# Designing a nanobody against a Desulfosarcina HEPN domain protein

A phenylalanine on a target helix, just past a short acidic loop, sits among several side chains of the starting nanobody. The target is a HEPN domain-containing protein from Desulfosarcina, possibly a single domain of it. Every structure and binding outcome here is a computational prediction, with nothing measured.

Target sequence: MQYCPTCKALLKGNRICKRCRTDVSKALEAAEQAQAHLKLAAEAYTDNRFETMLHHARRAFSLHRTRSSRRLLACAALLQENFELALLTWKASMTVLKEK

Starting nanobody: EVQLVESGGGLVQPGGSLRLSCAASGRDFSDYSVGWFRQAPGKGRELVASIRSSGGSTYYPDSVEGRFTISRDNAKRMVYLQMNSLRAEDTAVYYCAAARVRGLLGLRFYWGQGTQVTVSS

That phenylalanine is target F83, flanked by binder S33, F37, S50, A99 and F109. Binder R52 forms a salt bridge with target E81, while CDR3, the third binding loop, lies across a largely nonpolar helical surface. Numbering is sequential along each chain and follows no antibody scheme. Each round makes substitutions in the working design, the best nanobody so far, and is judged against it.

## Round 1

Problem: Does L107A, in CDR3, make the predicted binder–target association less stable?

Solution: Yes, the modelled association becomes less stable. Binder L107 rests against target A74, L78 and W90, and with alanine the complex cannot be placed reliably. A lone methyl group probably leaves too much of this nonpolar patch uncovered. Leucine stays.

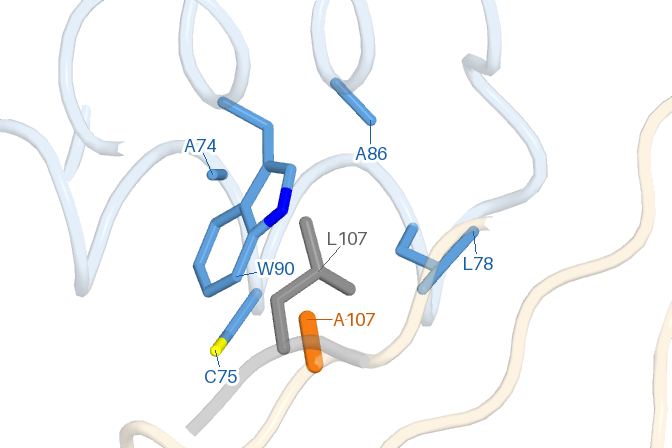
L107A near target A74, L78 and W90, with the old side chain in gray, the new one in orange and target residues in blue. Here and below, any dashes link polar atoms that lie close in one sampled model; the discussion ignores those that don't recur across predictions.

## Round 2

Problem: What do S33A in CDR1 and L107M in CDR3 do to predicted affinity?

Solution: Nothing meaningful; predicted affinity holds steady. Binder A33 touches target F83 as serine did. M107 keeps leucine's partners and adds target C75, while binder L105 loses its backbone hydrogen bond to target R71. Methionine, nonpolar and close to leucine in size, seems an adequate stand-in, but neither substitution is kept.

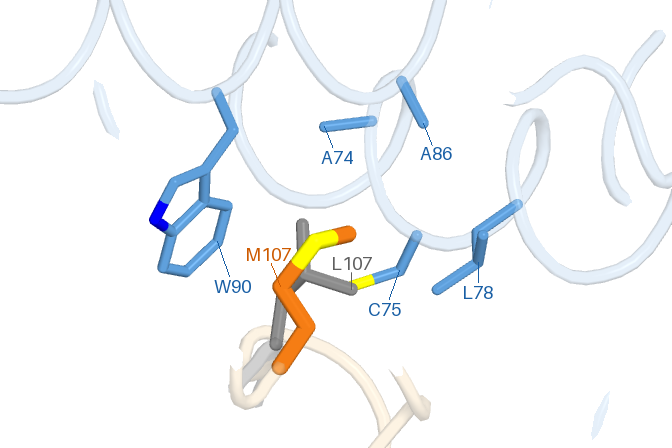
L107M with target A74, C75, L78 and W90.

## Round 3

Problem: Could R52Y, in CDR2, weaken the predicted interaction with the target?

Solution: Unlikely; it should strengthen it greatly. Binder R52 gives up its salt bridge with target E81, but tyrosine lies against both E81 and F83 and hydrogen-bonds to their backbone. Binder S54 also gains a hydrogen bond to E81.

A rigid ring with a polar tip plausibly suits this junction of loop and helix better than a flexible charge, whose exposed salt bridge competes with water. The gain comes even though binder A99 leaves target L78 and binder L105 loses its backbone bond to target R71. R52Y joins the working design.

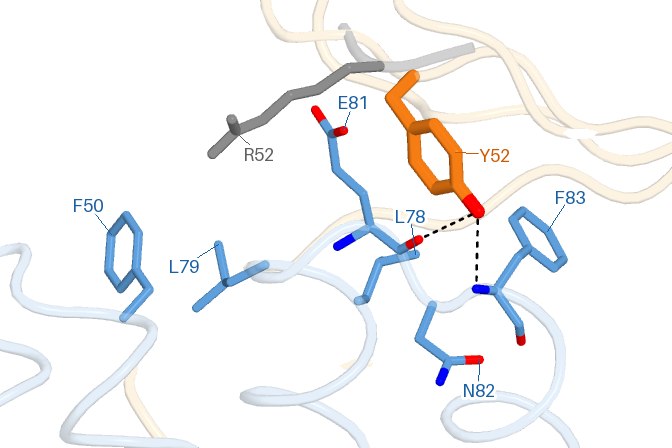
R52Y with target E81, N82 and F83.

## Round 4

Problem: Is S33D, in CDR1, a predicted upgrade?

Solution: No, more of a sidegrade. Binder D33 keeps serine's contact with target F83 and also reaches L78. Neither offers a partner for its negative charge, which may offset the extra contact. Serine remains.

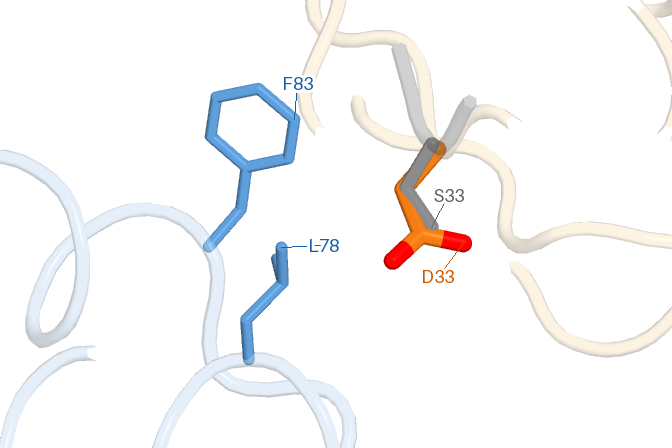
S33D beside target L78 and F83.

## Round 5

Problem: Is the predicted effect of A98F with A99I, both in CDR3, on interface affinity enhancing, neutral or detrimental?

Solution: Strongly detrimental, by prediction. Binder A98 only grazes target F83, and F98 finds no consistent partner. Position 99 trades F83 for target L78. The nanobody shifts, pulling binder A97 and F109 off F83 and breaking the backbone hydrogen bond from binder G103 to target Y45. Crowding is a plausible cause, though neither substitution can be blamed alone. Both are dropped.

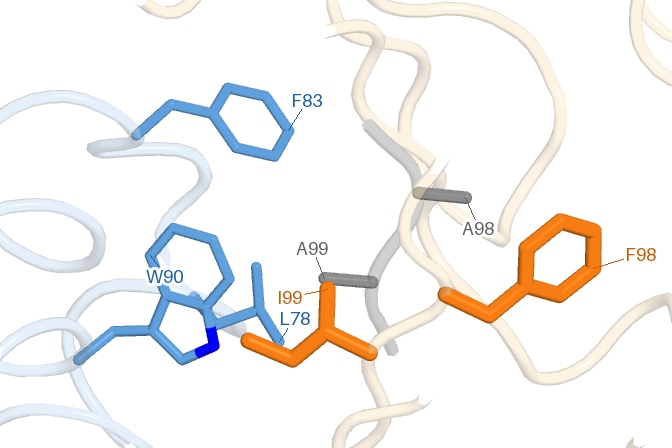
A98F and A99I with target L78, F83 and W90.

## Round 6

Problem: Does S57H, in CDR2, make the modelled association less stable?

Solution: No, predicted stability is about the same. Binder S57 already hydrogen-bonds to target E81. Histidine preserves the bond and leans against the glutamate too, apparently adding little to what serine supplies. The working design keeps S57.

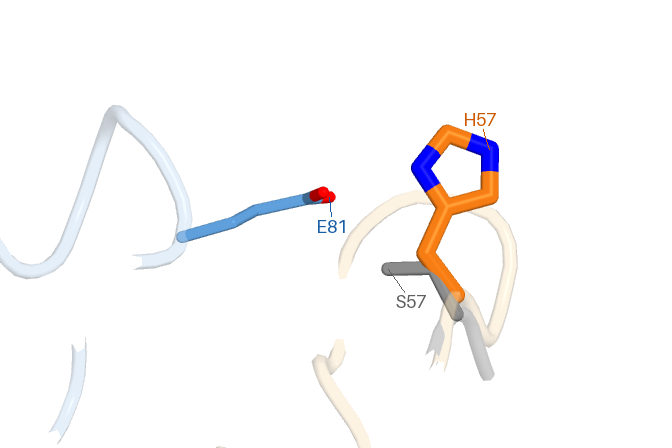
S57H next to target E81.

## Round 7

Problem: What do S33W in CDR1 and V101M in CDR3 do to predicted affinity?

Solution: They lower predicted affinity sharply. Binder W33 adds target L78 to its F83 contact, while M101 keeps target Y45, C75 and L79 but loses L78. Binder A97 and A99 leave F83, and the bond from binder S54 to target E81 disappears. The larger side chains may prop the surfaces apart, but their separate effects are unknown. Neither is kept.

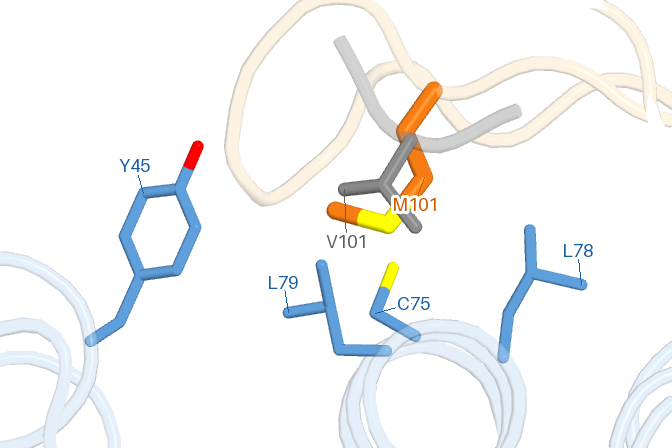
V101M with target Y45, C75, L78 and L79.

## Round 8

Problem: Could R100I with F109V, both in CDR3, weaken the predicted interaction?

Solution: Unlikely; it should stay similar. Binder position 100 only brushes target L78 with either side chain. V109 retains target L87 and W90 but loses the phenylalanine's reach to F83 and A86. Binder S33 and A97 also leave F83, and L107 leaves target C75, while binder A99 and L107 gain target L78. These changes may roughly cancel, and the pair is not adopted.

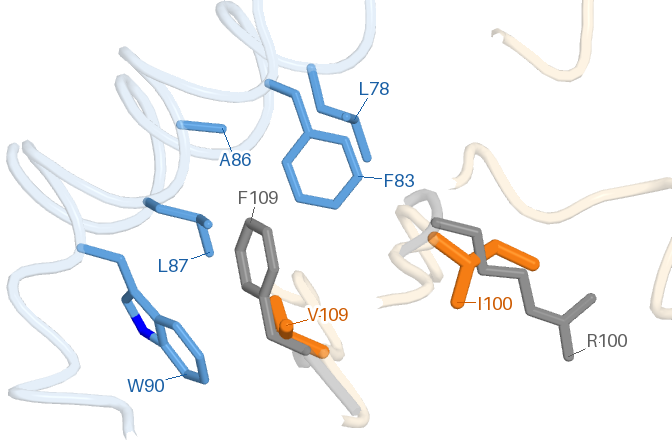
R100I and F109V with target L78, F83, L87 and W90.

## Round 9

Problem: Is R108F, in CDR3, an upgrade in the predictions?

Solution: No, it amounts to a sidegrade. Binder R108 skims target W90, and phenylalanine makes no lasting contact, so the new ring seems to have nothing to bury against. Binder A99 and L107 pick up target L78, and L107 loses C75. Arginine stays.

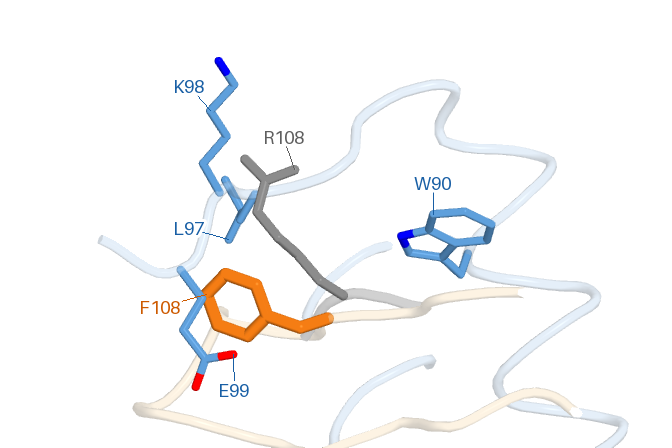
R108F with target W90, L97, K98 and E99.

## Round 10

Problem: How does L107N, in CDR3, classify for predicted interface affinity: enhancing, neutral or detrimental?

Solution: It is predicted to be severely detrimental. Binder L107 now sits against target A74, C75 and W90, and asparagine yields no trustworthy binding arrangement. Its size is near leucine's, but its amide would probably shed water without finding good hydrogen-bond partners. It is discarded.

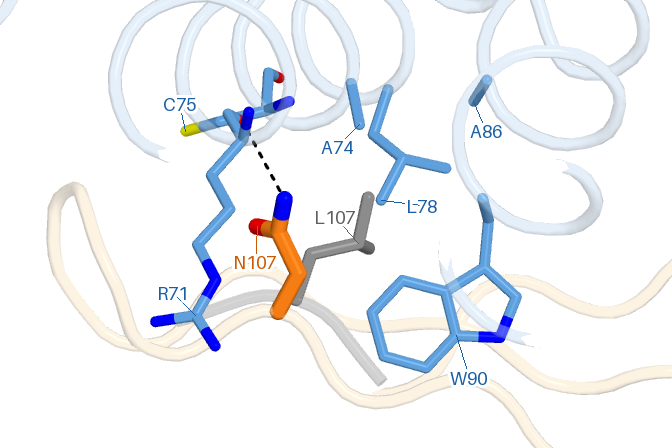
L107N with target A74, C75, L78 and W90.

## Round 11

Problem: Does L107Q, at the same CDR3 position, make the predicted association less stable?

Solution: Yes, the computed association is far less stable. Leucine's contacts with target A74, C75 and W90 again give way to an uncertain placement. Glutamine resembles the tolerated methionine in length, which points to polarity as the difficulty. L107 remains.

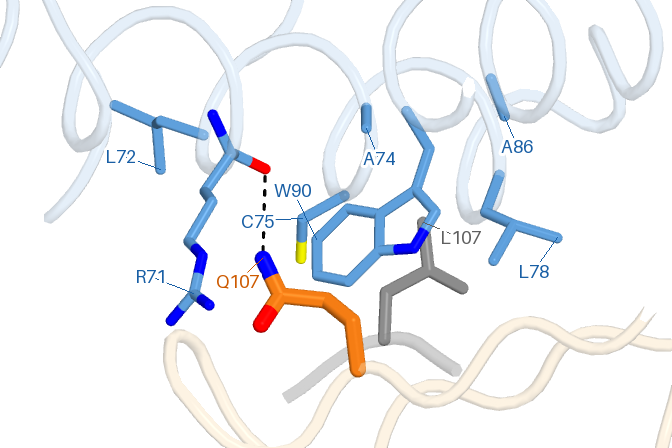
L107Q with target A74, C75, L78 and W90.

## Round 12

Problem: What does G35M, in CDR1, do to the binder's predicted affinity?

Solution: It lowers predicted affinity greatly. Binder G35 makes only glancing contact with target F83, and methionine leaves the complex without a dependable model. Having no side chain, glycine may provide the space that the target's ring occupies. Glycine stays.

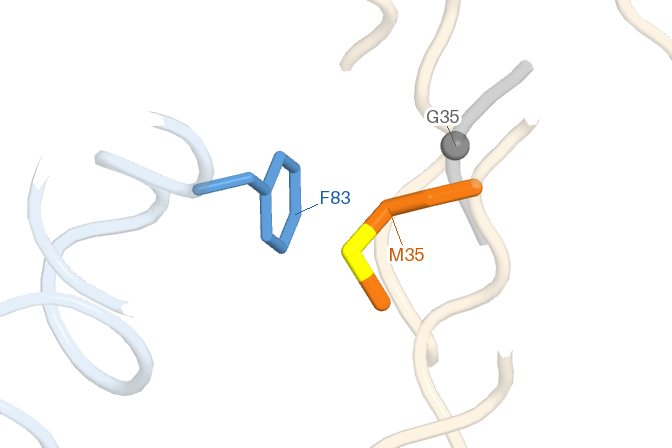
G35M beside target F83.

## Round 13

Problem: Could A97I, at the base of CDR3, weaken the modelled interaction?

Solution: Unlikely; it is expected to change little. Binder position 97 contacts target F83 as either alanine or isoleucine. There appears to be room for a branched side chain, but it finds no new partner. Alanine is retained.

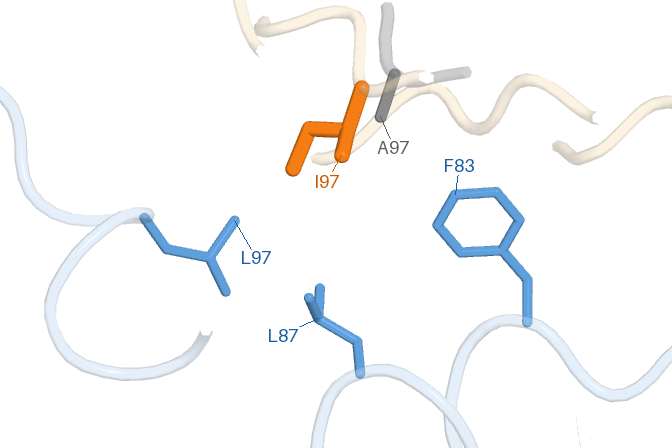
A97I with target F83 and L87.

## Round 14

Problem: Is G106N, in CDR3, a predicted upgrade?

Solution: Yes, the prediction makes it an upgrade. Binder G106 grazes target C75, and asparagine only lightly touches C75 and W90. Binder L107 gains target L78, but G103 loses its backbone bond to target Y45, and F109 leaves target A86. These contacts do not clearly explain the gain; replacing flexible glycine may steady the loop. G106N enters the working design.

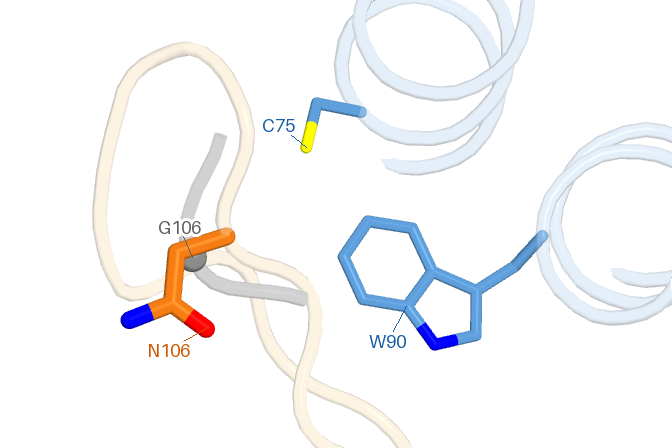
G106N near target C75 and W90.

## Round 15

Problem: Is L107W, in CDR3, predicted to be enhancing, neutral or detrimental for interface affinity?

Solution: Strongly detrimental, according to the modelling. Binder W107 keeps leucine's contacts with target C75, L78 and W90 and adds A74, and binder F109 regains target A86. However, binder A97 and A99 lose target F83, and binder L47 loses target E84. The bulky ring may fill its own patch at the expense of the fit elsewhere. Leucine stays.

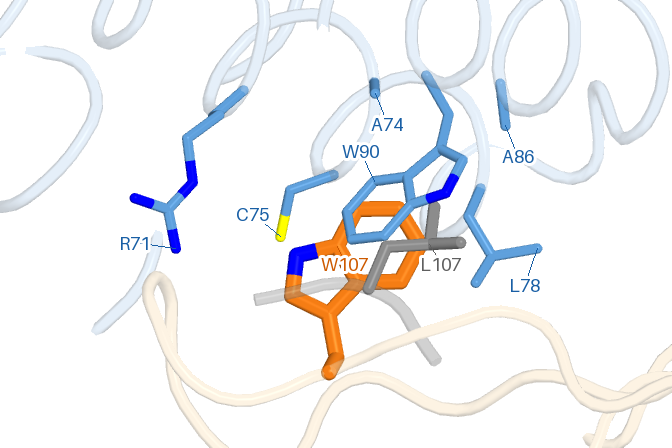
L107W with target A74, C75, L78 and W90.

## Round 16

Problem: Does G35W, in CDR1, make the computed association less stable?

Solution: Yes, predicted stability falls steeply. Where binder G35 just brushes target F83, tryptophan leaves no convincing docked arrangement. Together with methionine, this suggests that large side chains have no room here. Glycine is kept.

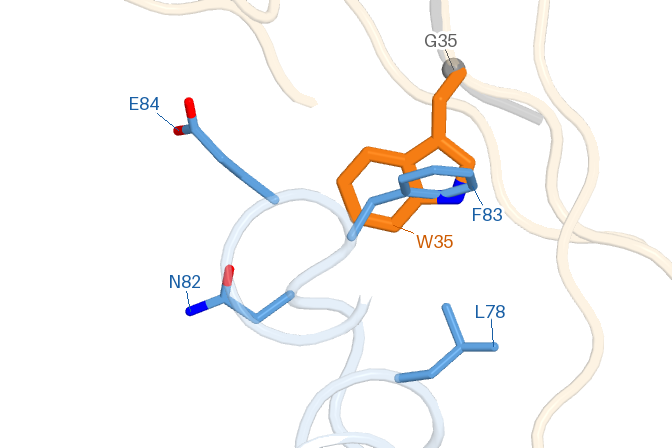
G35W, laid onto the earlier design's pose, with target L78, N82, F83 and E84.

## Round 17

Problem: What do L104P and L105F, both in CDR3, do to predicted affinity?

Solution: They raise predicted affinity. Binder P104 keeps leucine's contacts with target A42 and Y45 but loses L72. Binder F105 keeps target S68 and L72 but loses R71. Contacts alone do not account for the improvement. Proline may stiffen the loop, and phenylalanine may fit the helix surface more closely, but neither is tested separately. Both join the working design.

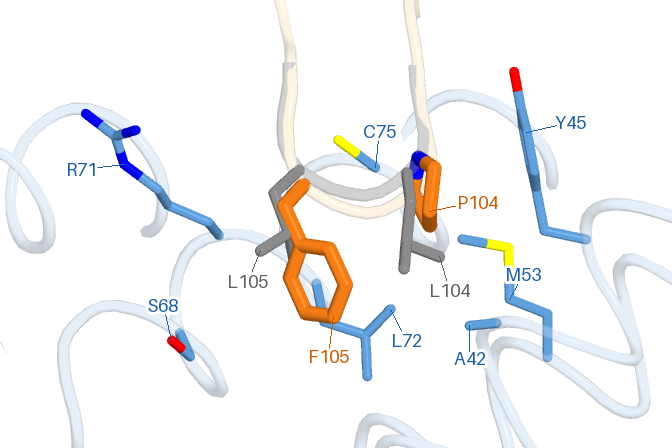
L104P and L105F with target A42, Y45, S68, R71 and L72.

## Round 18

Problem: Could V34L, in CDR1, weaken the predicted interaction?

Solution: Unlikely; it should remain much the same. Binder position 34 has only marginal contact with target F83 before and after. This side chain usually faces a nanobody's core, so a conservative swap may scarcely alter the interface. Valine remains.

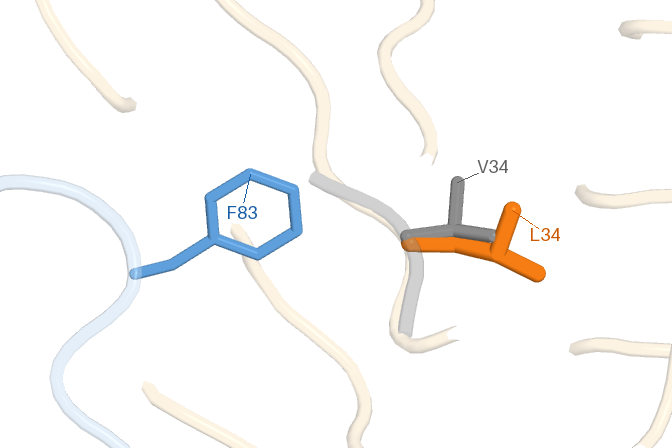
V34L near target F83.

## Round 19

Problem: Is G103I, in CDR3, an upgrade as modelled?

Solution: No, it is a large predicted downgrade. Binder G103 skims target Y45 and C75, whereas isoleucine presses against Y45. Binder F105 gains target A42 and Y45, and binder S54 bonds to target E81. Yet binder V101 loses Y45, A99 loses target F83, and L47 loses target E84. Glycine may permit a turn that branched isoleucine distorts, so it stays.

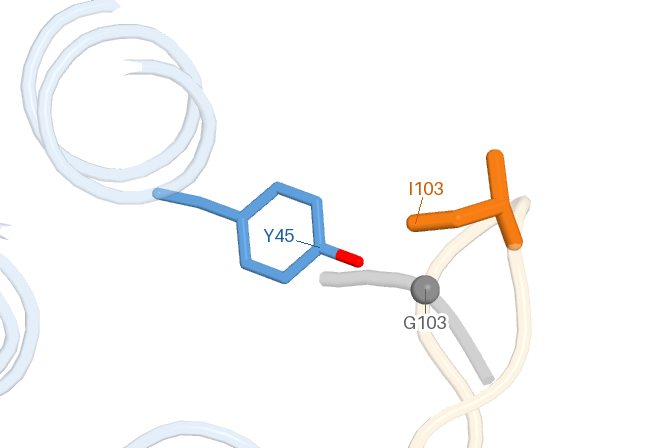
G103I beside target Y45.

## The final design

The best design overall carries R52Y, L104P, L105F and G106N. It is predicted to bind far better than the starting nanobody, and its interface is modelled with confidence.

Final nanobody: EVQLVESGGGLVQPGGSLRLSCAASGRDFSDYSVGWFRQAPGKGRELVASIYSSGGSTYYPDSVEGRFTISRDNAKRMVYLQMNSLRAEDTAVYYCAAARVRGPFNLRFYWGQGTQVTVSS

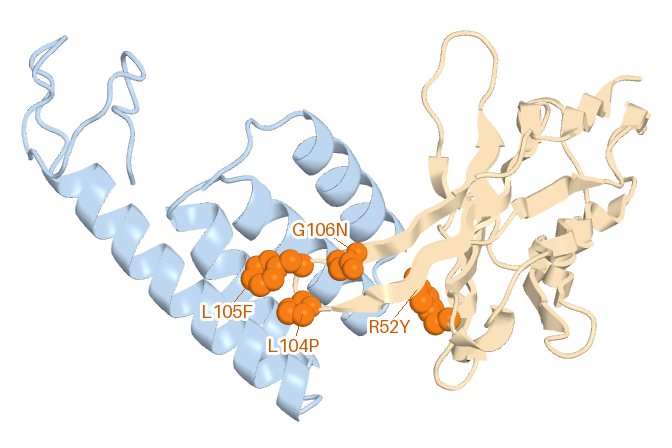
The final complex, with the target in pale blue, the binder in pale orange and side chains that differ from the start as orange spheres.

## What this target wants from a binder

The predictions favor a close fit around target F83, supplied by binder S33, F37, S50, Y52, A97 and A99, with G35 apparently leaving room. At binder position 52 they prefer tyrosine, whose ring and hydroxyl can serve both F83 and the neighboring backbone. A hydrogen-bonding side chain at 57 suits target E81.

Along the helices, they favor nonpolar coverage: binder V101 against target Y45, C75, L78 and L79; the P104 and F105 pair against A42, Y45, S68 and L72; and binder F37, F109 and W111 against L87. Binder position 107, facing target L78 and W90, does best with a medium-sized nonpolar side chain, leucine or methionine. Asparagine is preferred to glycine at 106, perhaps for loop shape.

The predictions disfavor tiny, polar or very bulky side chains at binder position 107, large ones at 35, and isoleucine at 103. They also disfavor enlarging 98 with 99, or 33 with 101. Added bulk that draws other binder residues away from target F83 repeatedly goes with weaker predicted binding, even when the new side chain gains contacts of its own.